Researcher: An aspartate, its charge flanked by a glycine and a serine, marks the site on our target, large ribosomal subunit protein uL24 from Betaproteobacteria. The binder is a nanobody, and both chains are numbered sequentially.

Target: MKKIRKGDSVVLLTGRDKGKQGTVTAVLENKLVIEGVNIYKKSVKPNPAAGVTGGMIDKTMPVHISNVAVVDGNGKPSRVGIKLVDGKKQRFLKTTGATLSA

Starting nanobody: QVQLQESGGGLVQAGGSLRLSCAASGTTSRLYSMGWYRQAPGKEREFVATIFSGGTTAYADSVKGRFTISRDNAKNTVYLQMNSLKPEDTAVYYCAVRERYSSGGYYGYFYWGQGTQVTVSS

In silico complex, binder last:
Amino acid sequence: MKKIRKGDSVVLLTGRDKGKQGTVTAVLENKLVIEGVNIYKKSVKPNPAAGVTGGMIDKTMPVHISNVAVVDGNGKPSRVGIKLVDGKKQRFLKTTGATLSA
Amino acid sequence: QVQLQESGGGLVQAGGSLRLSCAASGTTSRLYSMGWYRQAPGKEREFVATIFSGGTTAYADSVKGRFTISRDNAKNTVYLQMNSLKPEDTAVYYCAVRERYSSGGYYGYFYWGQGTQVTVSS
Repeated sequence: MKKIRKGDSVVLLTGRDKGKQGTVTAVLENKLVIEGVNIYKKSVKPNPAAGVTGGMIDKTMPVHISNVAVVDGNGKPSRVGIKLVDGKKQRFLKTTGATLSA
Repeated sequence: QVQLQESGGGLVQAGGSLRLSCAASGTTSRLYSMGWYRQAPGKEREFVATIFSGGTTAYADSVKGRFTISRDNAKNTVYLQMNSLKPEDTAVYYCAVRERYSSGGYYGYFYWGQGTQVTVSS
């Protein structure tokens, strides 16, 4: 059962984007794609025949899951726990005890 | 700036239902969560439920299974459907929204509504 899922709000714990917050848009094996976080400049070569001037574009790169935390409703970073409710596993925020949706 | 307008509170008998609404207006593009807190007389304000901009929801244990939070993105409006109400749910319910901080901080600004009274009689 994955503790961080698409739709979760997360914050970066390390790296150049430490402290930035975003929404998880994709979950990979050990990485997350987070909207508005871990954006790098990518060079695009000029292609006059296709009307491409070239230059630098922004590309969102995945972030390793160990470098993020889920943000609770109070805006604080929280670890995610798993508990049984009516025989079903559910995620919860350890800071508040709040139960997260699947 | 963000302005919040709550509605839907009132008096209801135990076991009944109410639906709260909170419409957000102003500069809403940076909001990452919309939710509800409540404060009973003589008690501290406590978390009830929130919905994050990506669709994940969170609930306090005291309301899970009875309350459902939902959102209408086109109207920037969050709803709290409160079922199976109990006298202990009596409180002023505050809409709360939070901005994503853009300058590398953890926390955005927190905006509160004026509150709407919910009273559950036995």

How do they meet?

Modeller: The binder's CDR2 lies against that aspartate, Asp8, and pairs with the target backbone at Thr99 and Ser101. CDR1, CDR3 and the framework add contacts around it. All structures and outcomes here come from computation on predicted interfaces, not from measurement. Each variant is compared with the template, the best design so far.

Researcher: What about Phe52→Tyr, Thr57→Ile and Ala58→Leu in CDR2, with Glu99→Leu in CDR3?

Modeller: Phe52 rests on target Ser9, Asp72 and Gly73, and Thr57 hydrogen-bonds to Ser101. Ala58 only grazes the target, and Glu99 has no steady partner. The variant scores above the start and becomes the template. Tyr52 hydrogen-bonds to the backbone of target Val71 and Asp72, Leu58 reaches Asp72, Leu93 and Leu100, and Ile57 keeps the backbone pairing, while Leu99 stays free. The added hydroxyl and hydrophobic bulk plausibly help, though their shares are unresolved.

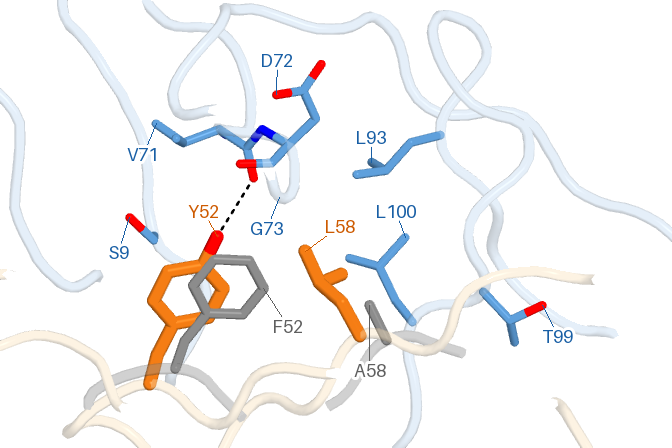
Phe52→Tyr and Ala58→Leu near target Ser9, Val71, Leu93 and Leu100, with old side chains gray, new ones orange and target residues blue. Throughout, dashed lines are the polar contacts of just the one model drawn; the text goes by what most predictions agree on, which may be fewer bonds.

Researcher: And Tyr32→Asn in CDR1, with Tyr52→Phe, Thr56→Ile and Ile57→Thr?

Modeller: Both tyrosines contact target Ser9, Thr56 hydrogen-bonds to Gly7 and Asp8, and Ile57 pairs with Ser101. The calculation strongly disfavors this variant and finds no reliable pose. Losing the hydroxyls at 32, 52 and 56 together may strip away too much hydrogen bonding.

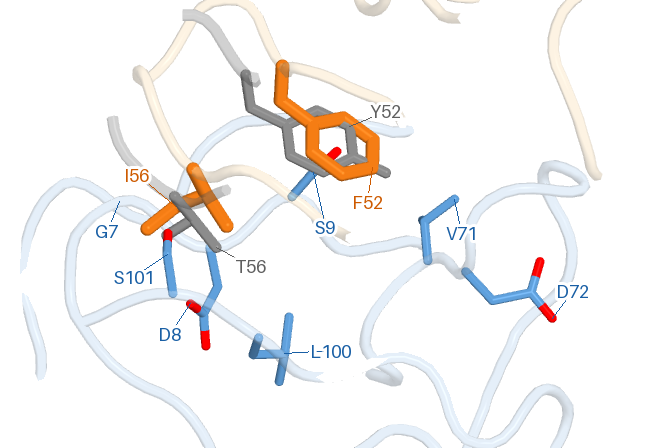
Thr56→Ile and Tyr52→Phe beside target Asp8, Ser9 and Val71.

Researcher: How about Gly54→Tyr, Thr56→Ile, Tyr106→Met and Tyr107→Met?

Modeller: Gly54 skims target Gly7 and Thr23, and Thr56 holds Asp8. In CDR3, Tyr106 leans on target Gly19, and Tyr107 on Val11 and Gln21. This variant scores far below the template, with its placement uncertain. Isoleucine cannot make threonine's side-chain hydrogen bonds, which is one possible cause.

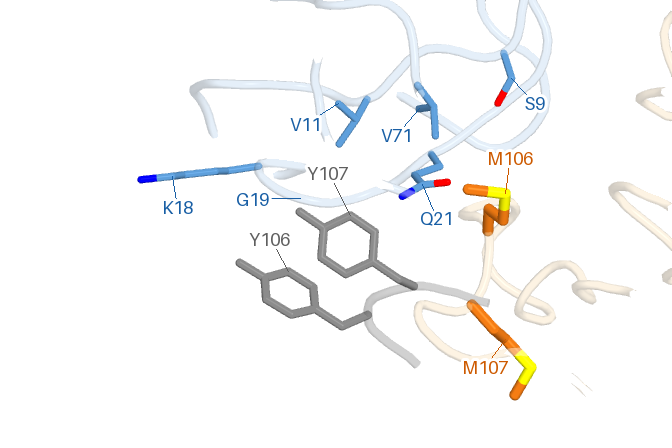
Tyr106→Met and Tyr107→Met, overlaid on the template's pose, near target Val11, Gly19 and Gln21.

Researcher: What does Leu58→Ala do alone?

Modeller: Leu58 nestles against target Asp72, Leu93 and Leu100. The reversal is predicted to be highly deleterious, and no dependable pose remains. A methyl group probably cannot reach the two target leucines, so this template appears to rely on hydrophobic bulk here.

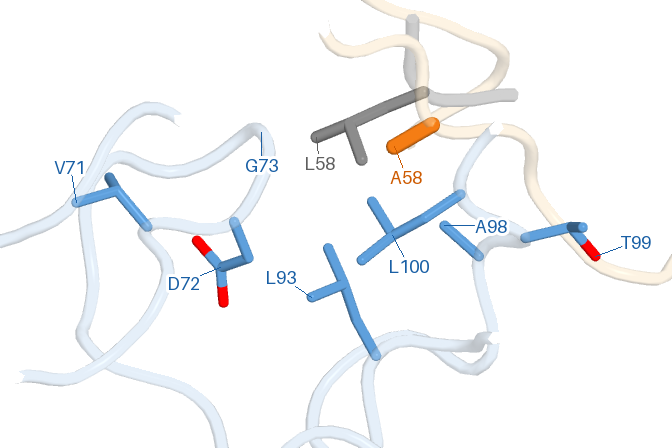
Leu58→Ala facing target Asp72, Leu93 and Leu100.

Researcher: And Tyr52→Val alone?

Modeller: Tyr52 lies on target Ser9 and hydrogen-bonds to the backbone of Val71 and Asp72. With valine the binder is predicted to bind much worse, and it cannot be placed with confidence. Short and nonpolar, valine presumably supplies neither the ring's surface nor the hydroxyl's reach.

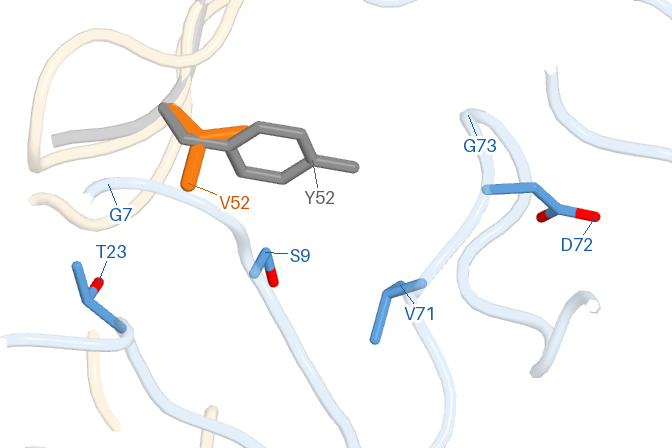
Tyr52→Val, overlaid on the template's pose, near target Ser9, Val71 and Asp72.

Researcher: What about Gly54→Trp, Gly55→Arg, Thr56→Asp and Arg98→Lys?

Modeller: Both glycines brush target Gly7, Thr56 bonds to Asp8, and Arg98 in CDR3 hydrogen-bonds to Gln21. The combination is heavily disfavored and has no trustworthy pose. Asp56 would put a negative charge beside target Asp8, and the bulky neighbors might crowd the loop.

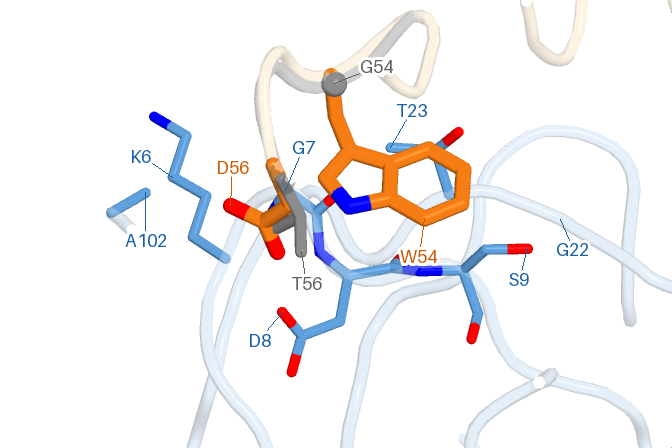
Thr56→Asp and Gly54→Trp, overlaid on the template's pose, near target Gly7, Asp8 and Thr23.

Researcher: Take Tyr32→Leu, Tyr52→Ile, Ile57→Gln and Tyr107→Asn.

Modeller: Tyr32 touches target Ser9 and Gly22, Tyr52 also covers Ser9, Ile57 pairs with Ser101, and Tyr107 meets Val11 and Gln21. The variant scores far below the template, without a settled pose. Aliphatic side chains at 32 and 52 likely cannot substitute for rings that both pack and hydrogen-bond.

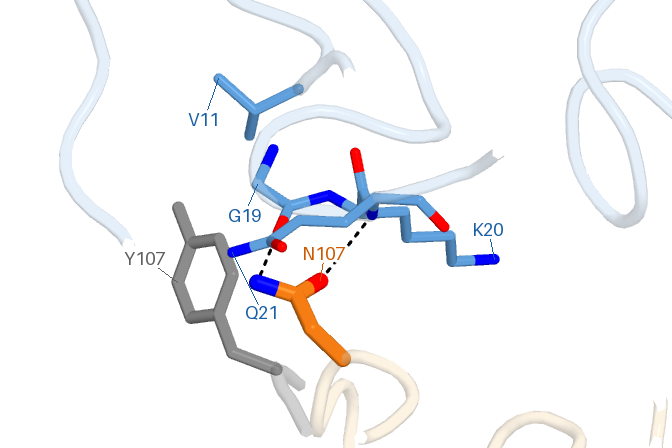
Tyr107→Asn near target Val11 and Gln21.

Researcher: What happens with Tyr59→Trp?

Modeller: Tyr59, in CDR2, pairs its backbone with target Thr99 and rests against Ser101. The calculation favors tryptophan, so this becomes the template. Trp59 keeps the pairing and covers both Thr99 and Ser101, while binder Ile57 gains a backbone hydrogen bond to Ser101. The broader ring probably steadies this stretch.

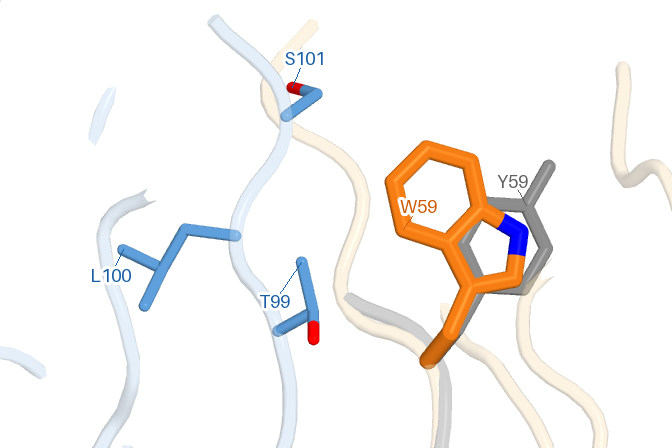
Tyr59→Trp alongside target Thr99, Leu100 and Ser101.

Researcher: And Arg98→Gly?

Modeller: Arg98 hydrogen-bonds to target Gln21. Removing its side chain is predicted to be very deleterious. Gly98 has no lasting contact, and binder Tyr32 loses its hold on target Ser9, although some framework contacts appear. Arginine may therefore support the neighboring interface as well as making its own bond.

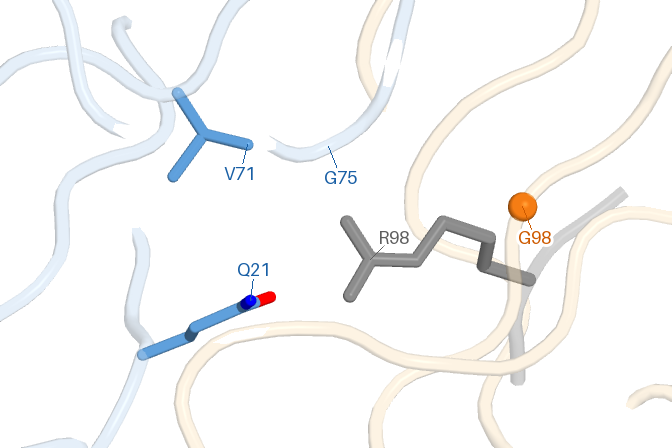
Arg98→Gly near target Gln21, Val71 and Gly75.

Researcher: How do Gly54→Arg, Ile57→Lys, Arg100→Thr and Tyr106→Phe fare?

Modeller: Gly54 grazes target Gly7 and Thr23, Ile57 pairs with Ser101, Arg100 forms a salt bridge with Glu35, and Tyr106 now has no steady partner. The variant is predicted to bind worse. Arg54 takes over the salt bridge as Thr100 lets go, Lys57 keeps the pairing, and Phe106 meets target Gln21 and Gly22. However, binder Tyr52 and Thr56 lose hydrogen bonds to target Asp72 and Asp8, which may outweigh the gains.

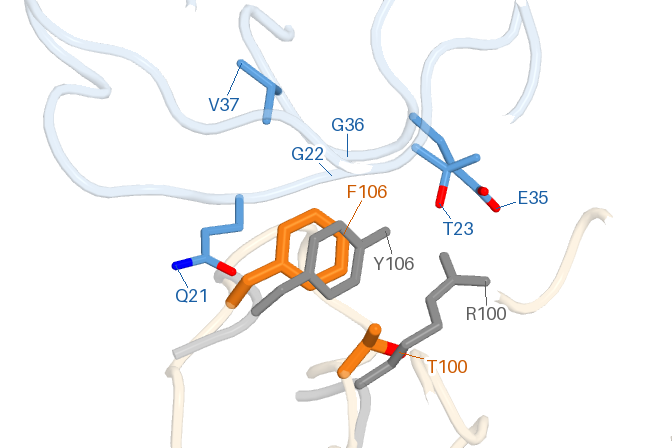
Tyr106→Phe and Arg100→Thr near target Gln21, Gly22 and Glu35.

Researcher: What of Tyr32→Asn, Tyr52→Phe, Thr56→Val and Trp59→Tyr?

Modeller: The tyrosines flank target Ser9, Thr56 bonds to Gly7 and Asp8, and Trp59 covers Thr99 and Ser101. This set scores well below the template. Asn32 still hydrogen-bonds to Ser9 but loses the ring's packing, Phe52 and Val56 make contact without hydrogen bonds, and Tyr59 loses the backbone pairing. Matching shape without matching polarity seems insufficient, though no single replacement can be blamed.

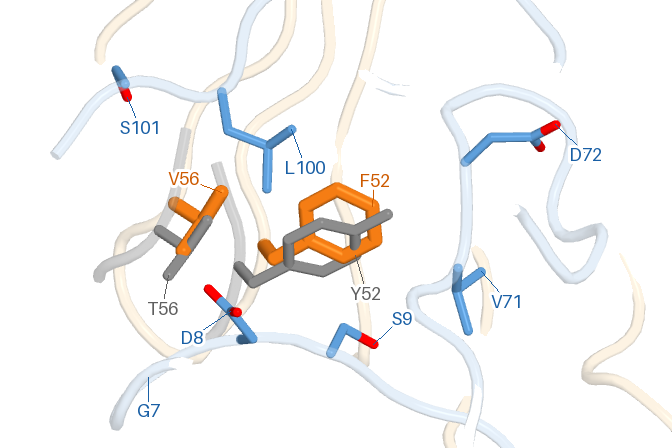
Thr56→Val and Tyr52→Phe beside target Asp8, Ser9 and Val71.

Researcher: And Tyr107→Phe by itself?

Modeller: Tyr107 leans on target Gln21. The replacement is predicted to be neutral, and the template stays. Phe107 makes the same contact, so this hydroxyl appears dispensable.

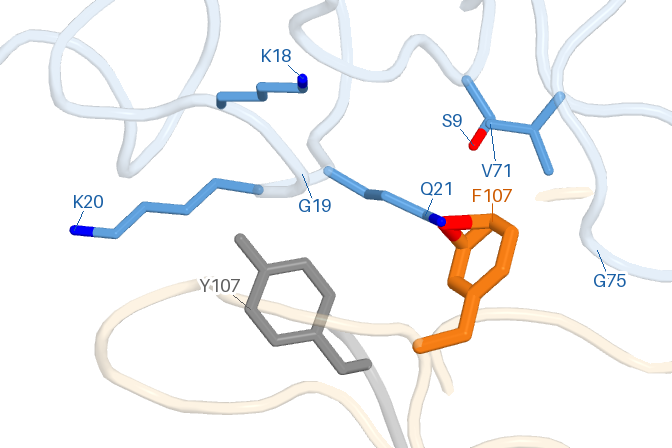
Tyr107→Phe next to target Lys20 and Gln21.

Researcher: Consider Tyr32→Asn, Gly55→Ser, Arg100→Lys and Tyr107→Arg.

Modeller: Tyr32 spans target Ser9 and Gly22, Gly55 skims Gly7 and Ser101, Arg100 pairs with Glu35, and Tyr107 touches Gln21. The calculation strongly disfavors the variant. Asn32 keeps only its bond to Ser9, Ser55 adds nothing, Lys100 hardly reaches Glu35, and Arg107 finds no steady partner. Lost ring packing and the lost salt bridge could both contribute.

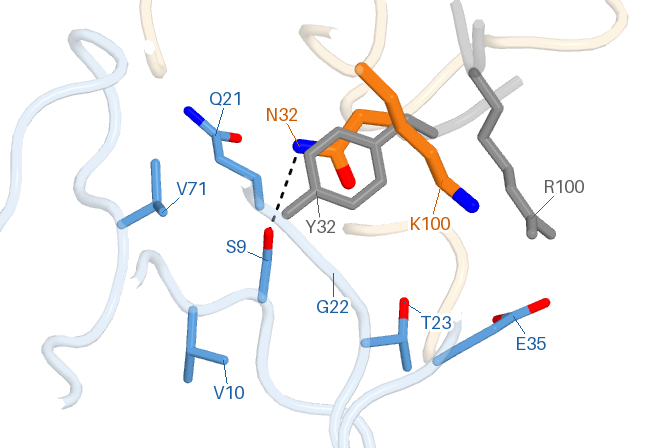
Tyr32→Asn and Arg100→Lys near target Ser9, Gly22 and Glu35.

Researcher: What about Tyr32→Phe, Tyr52→Gln, Gly55→Thr and Tyr107→Phe?

Modeller: Tyr32 hydrogen-bonds to target Ser9, Tyr52 to the Val71 and Asp72 backbone, Gly55 lies near Gly7, and Tyr107 meets Gln21. Predicted binding is much worse, with no convincing pose. Since Phe107 is neutral alone, suspicion falls on the other replacements, which remove a hydroxyl at 32, a ring at 52 and glycine's flexibility at 55.

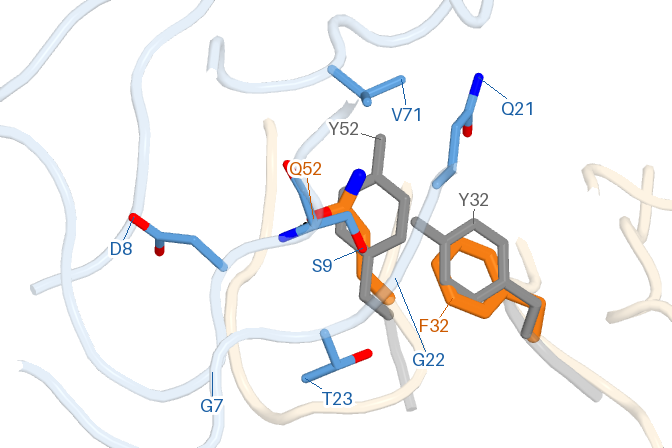
Tyr32→Phe and Tyr52→Gln around target Ser9, Gly22 and Val71.

Researcher: And Tyr101→Asp, Ser103→Asn, Gly105→Ala and Tyr106→Ser, all in CDR3?

Modeller: None of these residues holds a steady target contact in the template. The set is predicted to be beneficial and is carried forward. Asn103 pairs its backbone with target Gly36 and touches Ile39, Ala105 rests on Gly36, and Ser106 pairs its backbone with Gln21, while Asp101 stays free. The loop seems to settle closer, with main-chain bonds doing much of the work, but the credit belongs to the group.

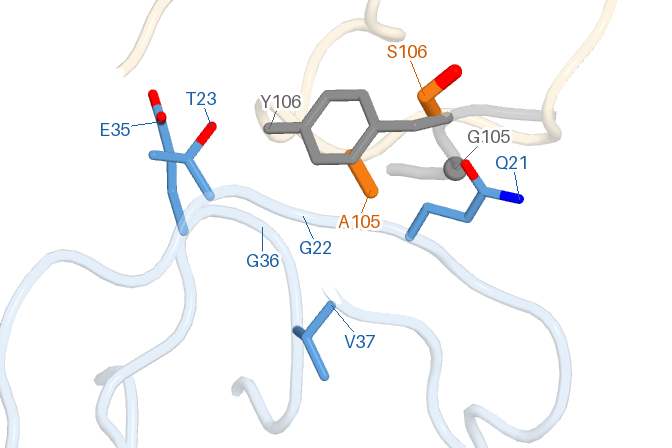
Tyr106→Ser and Gly105→Ala near target Gln21 and Gly36.

Researcher: How about Tyr32→Asp, Gly55→Val, Leu58→Phe and Asn103→Arg?

Modeller: Tyr32 covers target Ser9, Gln21 and Gly22, Gly55 brushes Gly7, Leu58 meets Leu93 and Leu100, and Asn103 pairs with Gly36. The variant scores far below the template and has no secure pose. Aspartate gives up the ring at 32, and phenylalanine may fit poorly where leucine sits, but the causes cannot be separated.

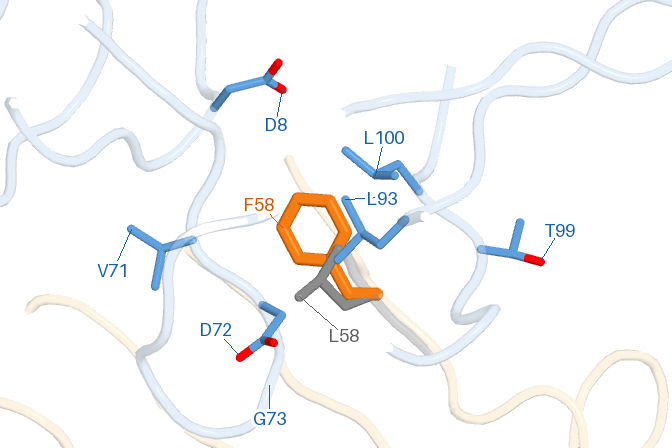
Leu58→Phe, overlaid on the template's pose, near target Asp72, Leu93 and Leu100.

Researcher: What do Thr56→His, Trp59→Thr, Gly104→Val and Phe110→His do?

Modeller: Thr56 bonds to target Gly7 and Asp8, Trp59 covers Thr99 and Ser101, Gly104 grazes Glu35 and Gly36, and Phe110 rests on Asn74. Together they are predicted to be severely deleterious, leaving the placement unresolved. Enlarging 56 while shrinking 59 may disturb both of these CDR2 footholds.

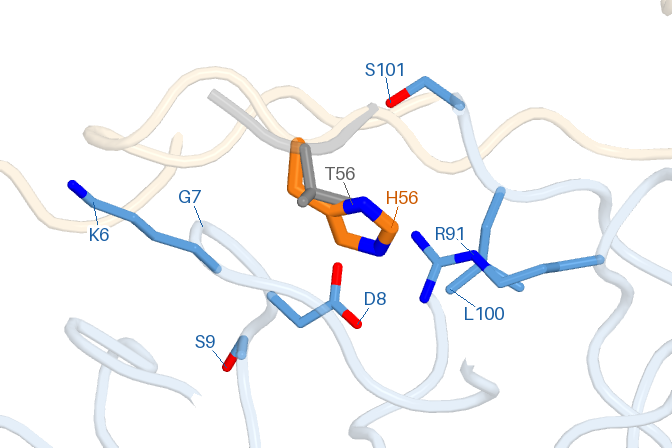
Thr56→His, overlaid on the template's pose, near target Gly7 and Asp8.

Researcher: And Tyr52→Thr, Arg98→His, Ser106→Val and Tyr107→Asn?

Modeller: Tyr52 bonds to the target's Val71 backbone, Arg98 and Ser106 bond to Gln21, and Tyr107 now lies on Lys20. This variant is sharply disfavored, with no reliable pose. Threonine and histidine are probably too short for the bonds made at 52 and 98.

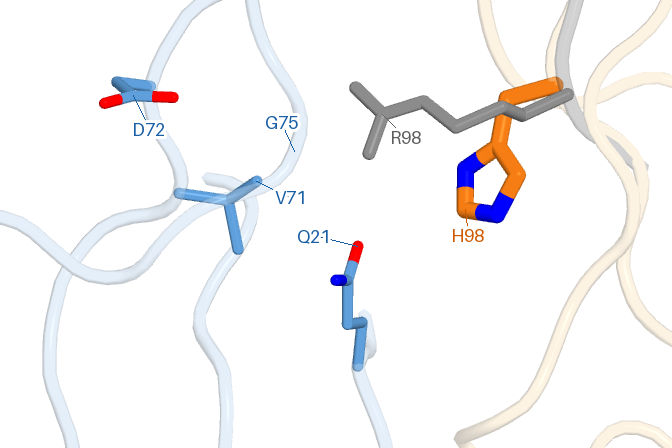
Arg98→His, overlaid on the template's pose, near target Gln21 and Val71.

Researcher: What does Thr56→Gln do alone?

Modeller: Thr56 hydrogen-bonds to target Asp8 and to the backbone of Gly7 and Asp8. Glutamine is predicted to bind worse. It still bonds to Asp8, but its backbone partner shifts to Ser9, and binder Tyr32 and Tyr52 lose contacts with target Ser9 and Val71. The longer side chain seems to unsettle its neighbors.

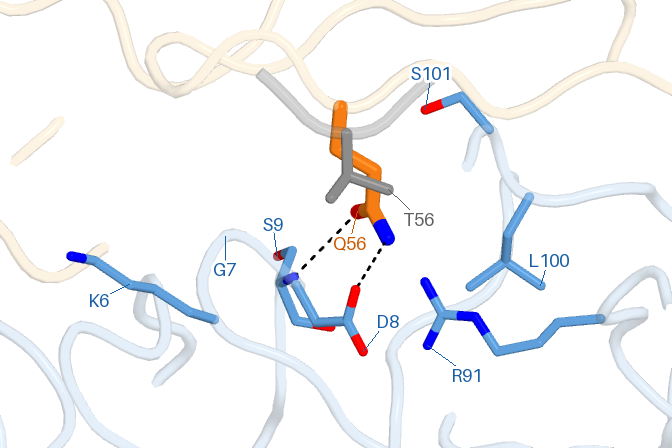
Thr56→Gln beside target Gly7, Asp8 and Ser9.

Researcher: Which design comes out best overall?

Modeller: It carries Phe52→Tyr, Thr57→Ile, Ala58→Leu, Tyr59→Trp, Glu99→Leu, Tyr101→Asp, Ser103→Asn, Gly105→Ala and Tyr106→Ser. It scores far above the start and has a confidently predicted interface.

Final nanobody: QVQLQESGGGLVQAGGSLRLSCAASGTTSRLYSMGWYRQAPGKEREFVATIYSGGTILWADSVKGRFTISRDNAKNTVYLQMNSLKPEDTAVYYCAVRLRDSNGASYGYFYWGQGTQVTVSS

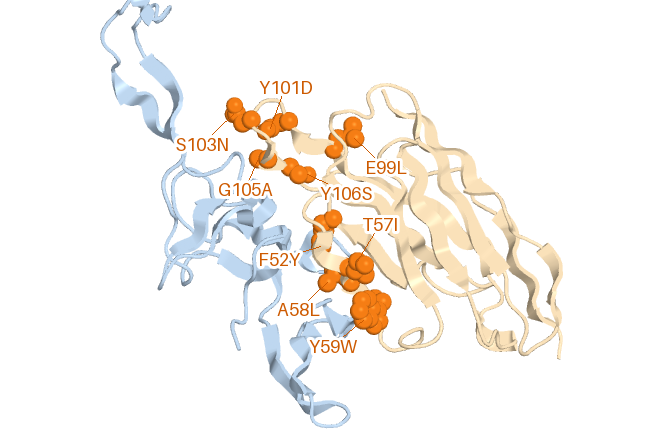
The whole final complex, with the target pale blue, the binder pale orange and side chains that differ from the start as orange spheres.

Researcher: So what does this target want from a binder?

Modeller: The predictions favor a closely fitted CDR2: tyrosine at 52 between target Ser9 and the Val71 backbone, compact polar threonine at 56 against Asp8, leucine at 58 against Leu93 and Leu100, and tryptophan at 59 over Thr99 and Ser101. They also favor arginine at 98 reaching target Gln21. Support for tyrosine at 32, and for small CDR3 residues pairing with the target backbone at Gln21 and Gly36, comes only from grouped replacements. Position 107 accepts either tyrosine or phenylalanine.

The calculations argue against shrinking 52, 58 or 98 and against lengthening 56. Less directly, they caution against replacing Tyr32, adding bulk at 54 or 55, and putting a nonpolar or acidic side chain at 56, beside the target's aspartate.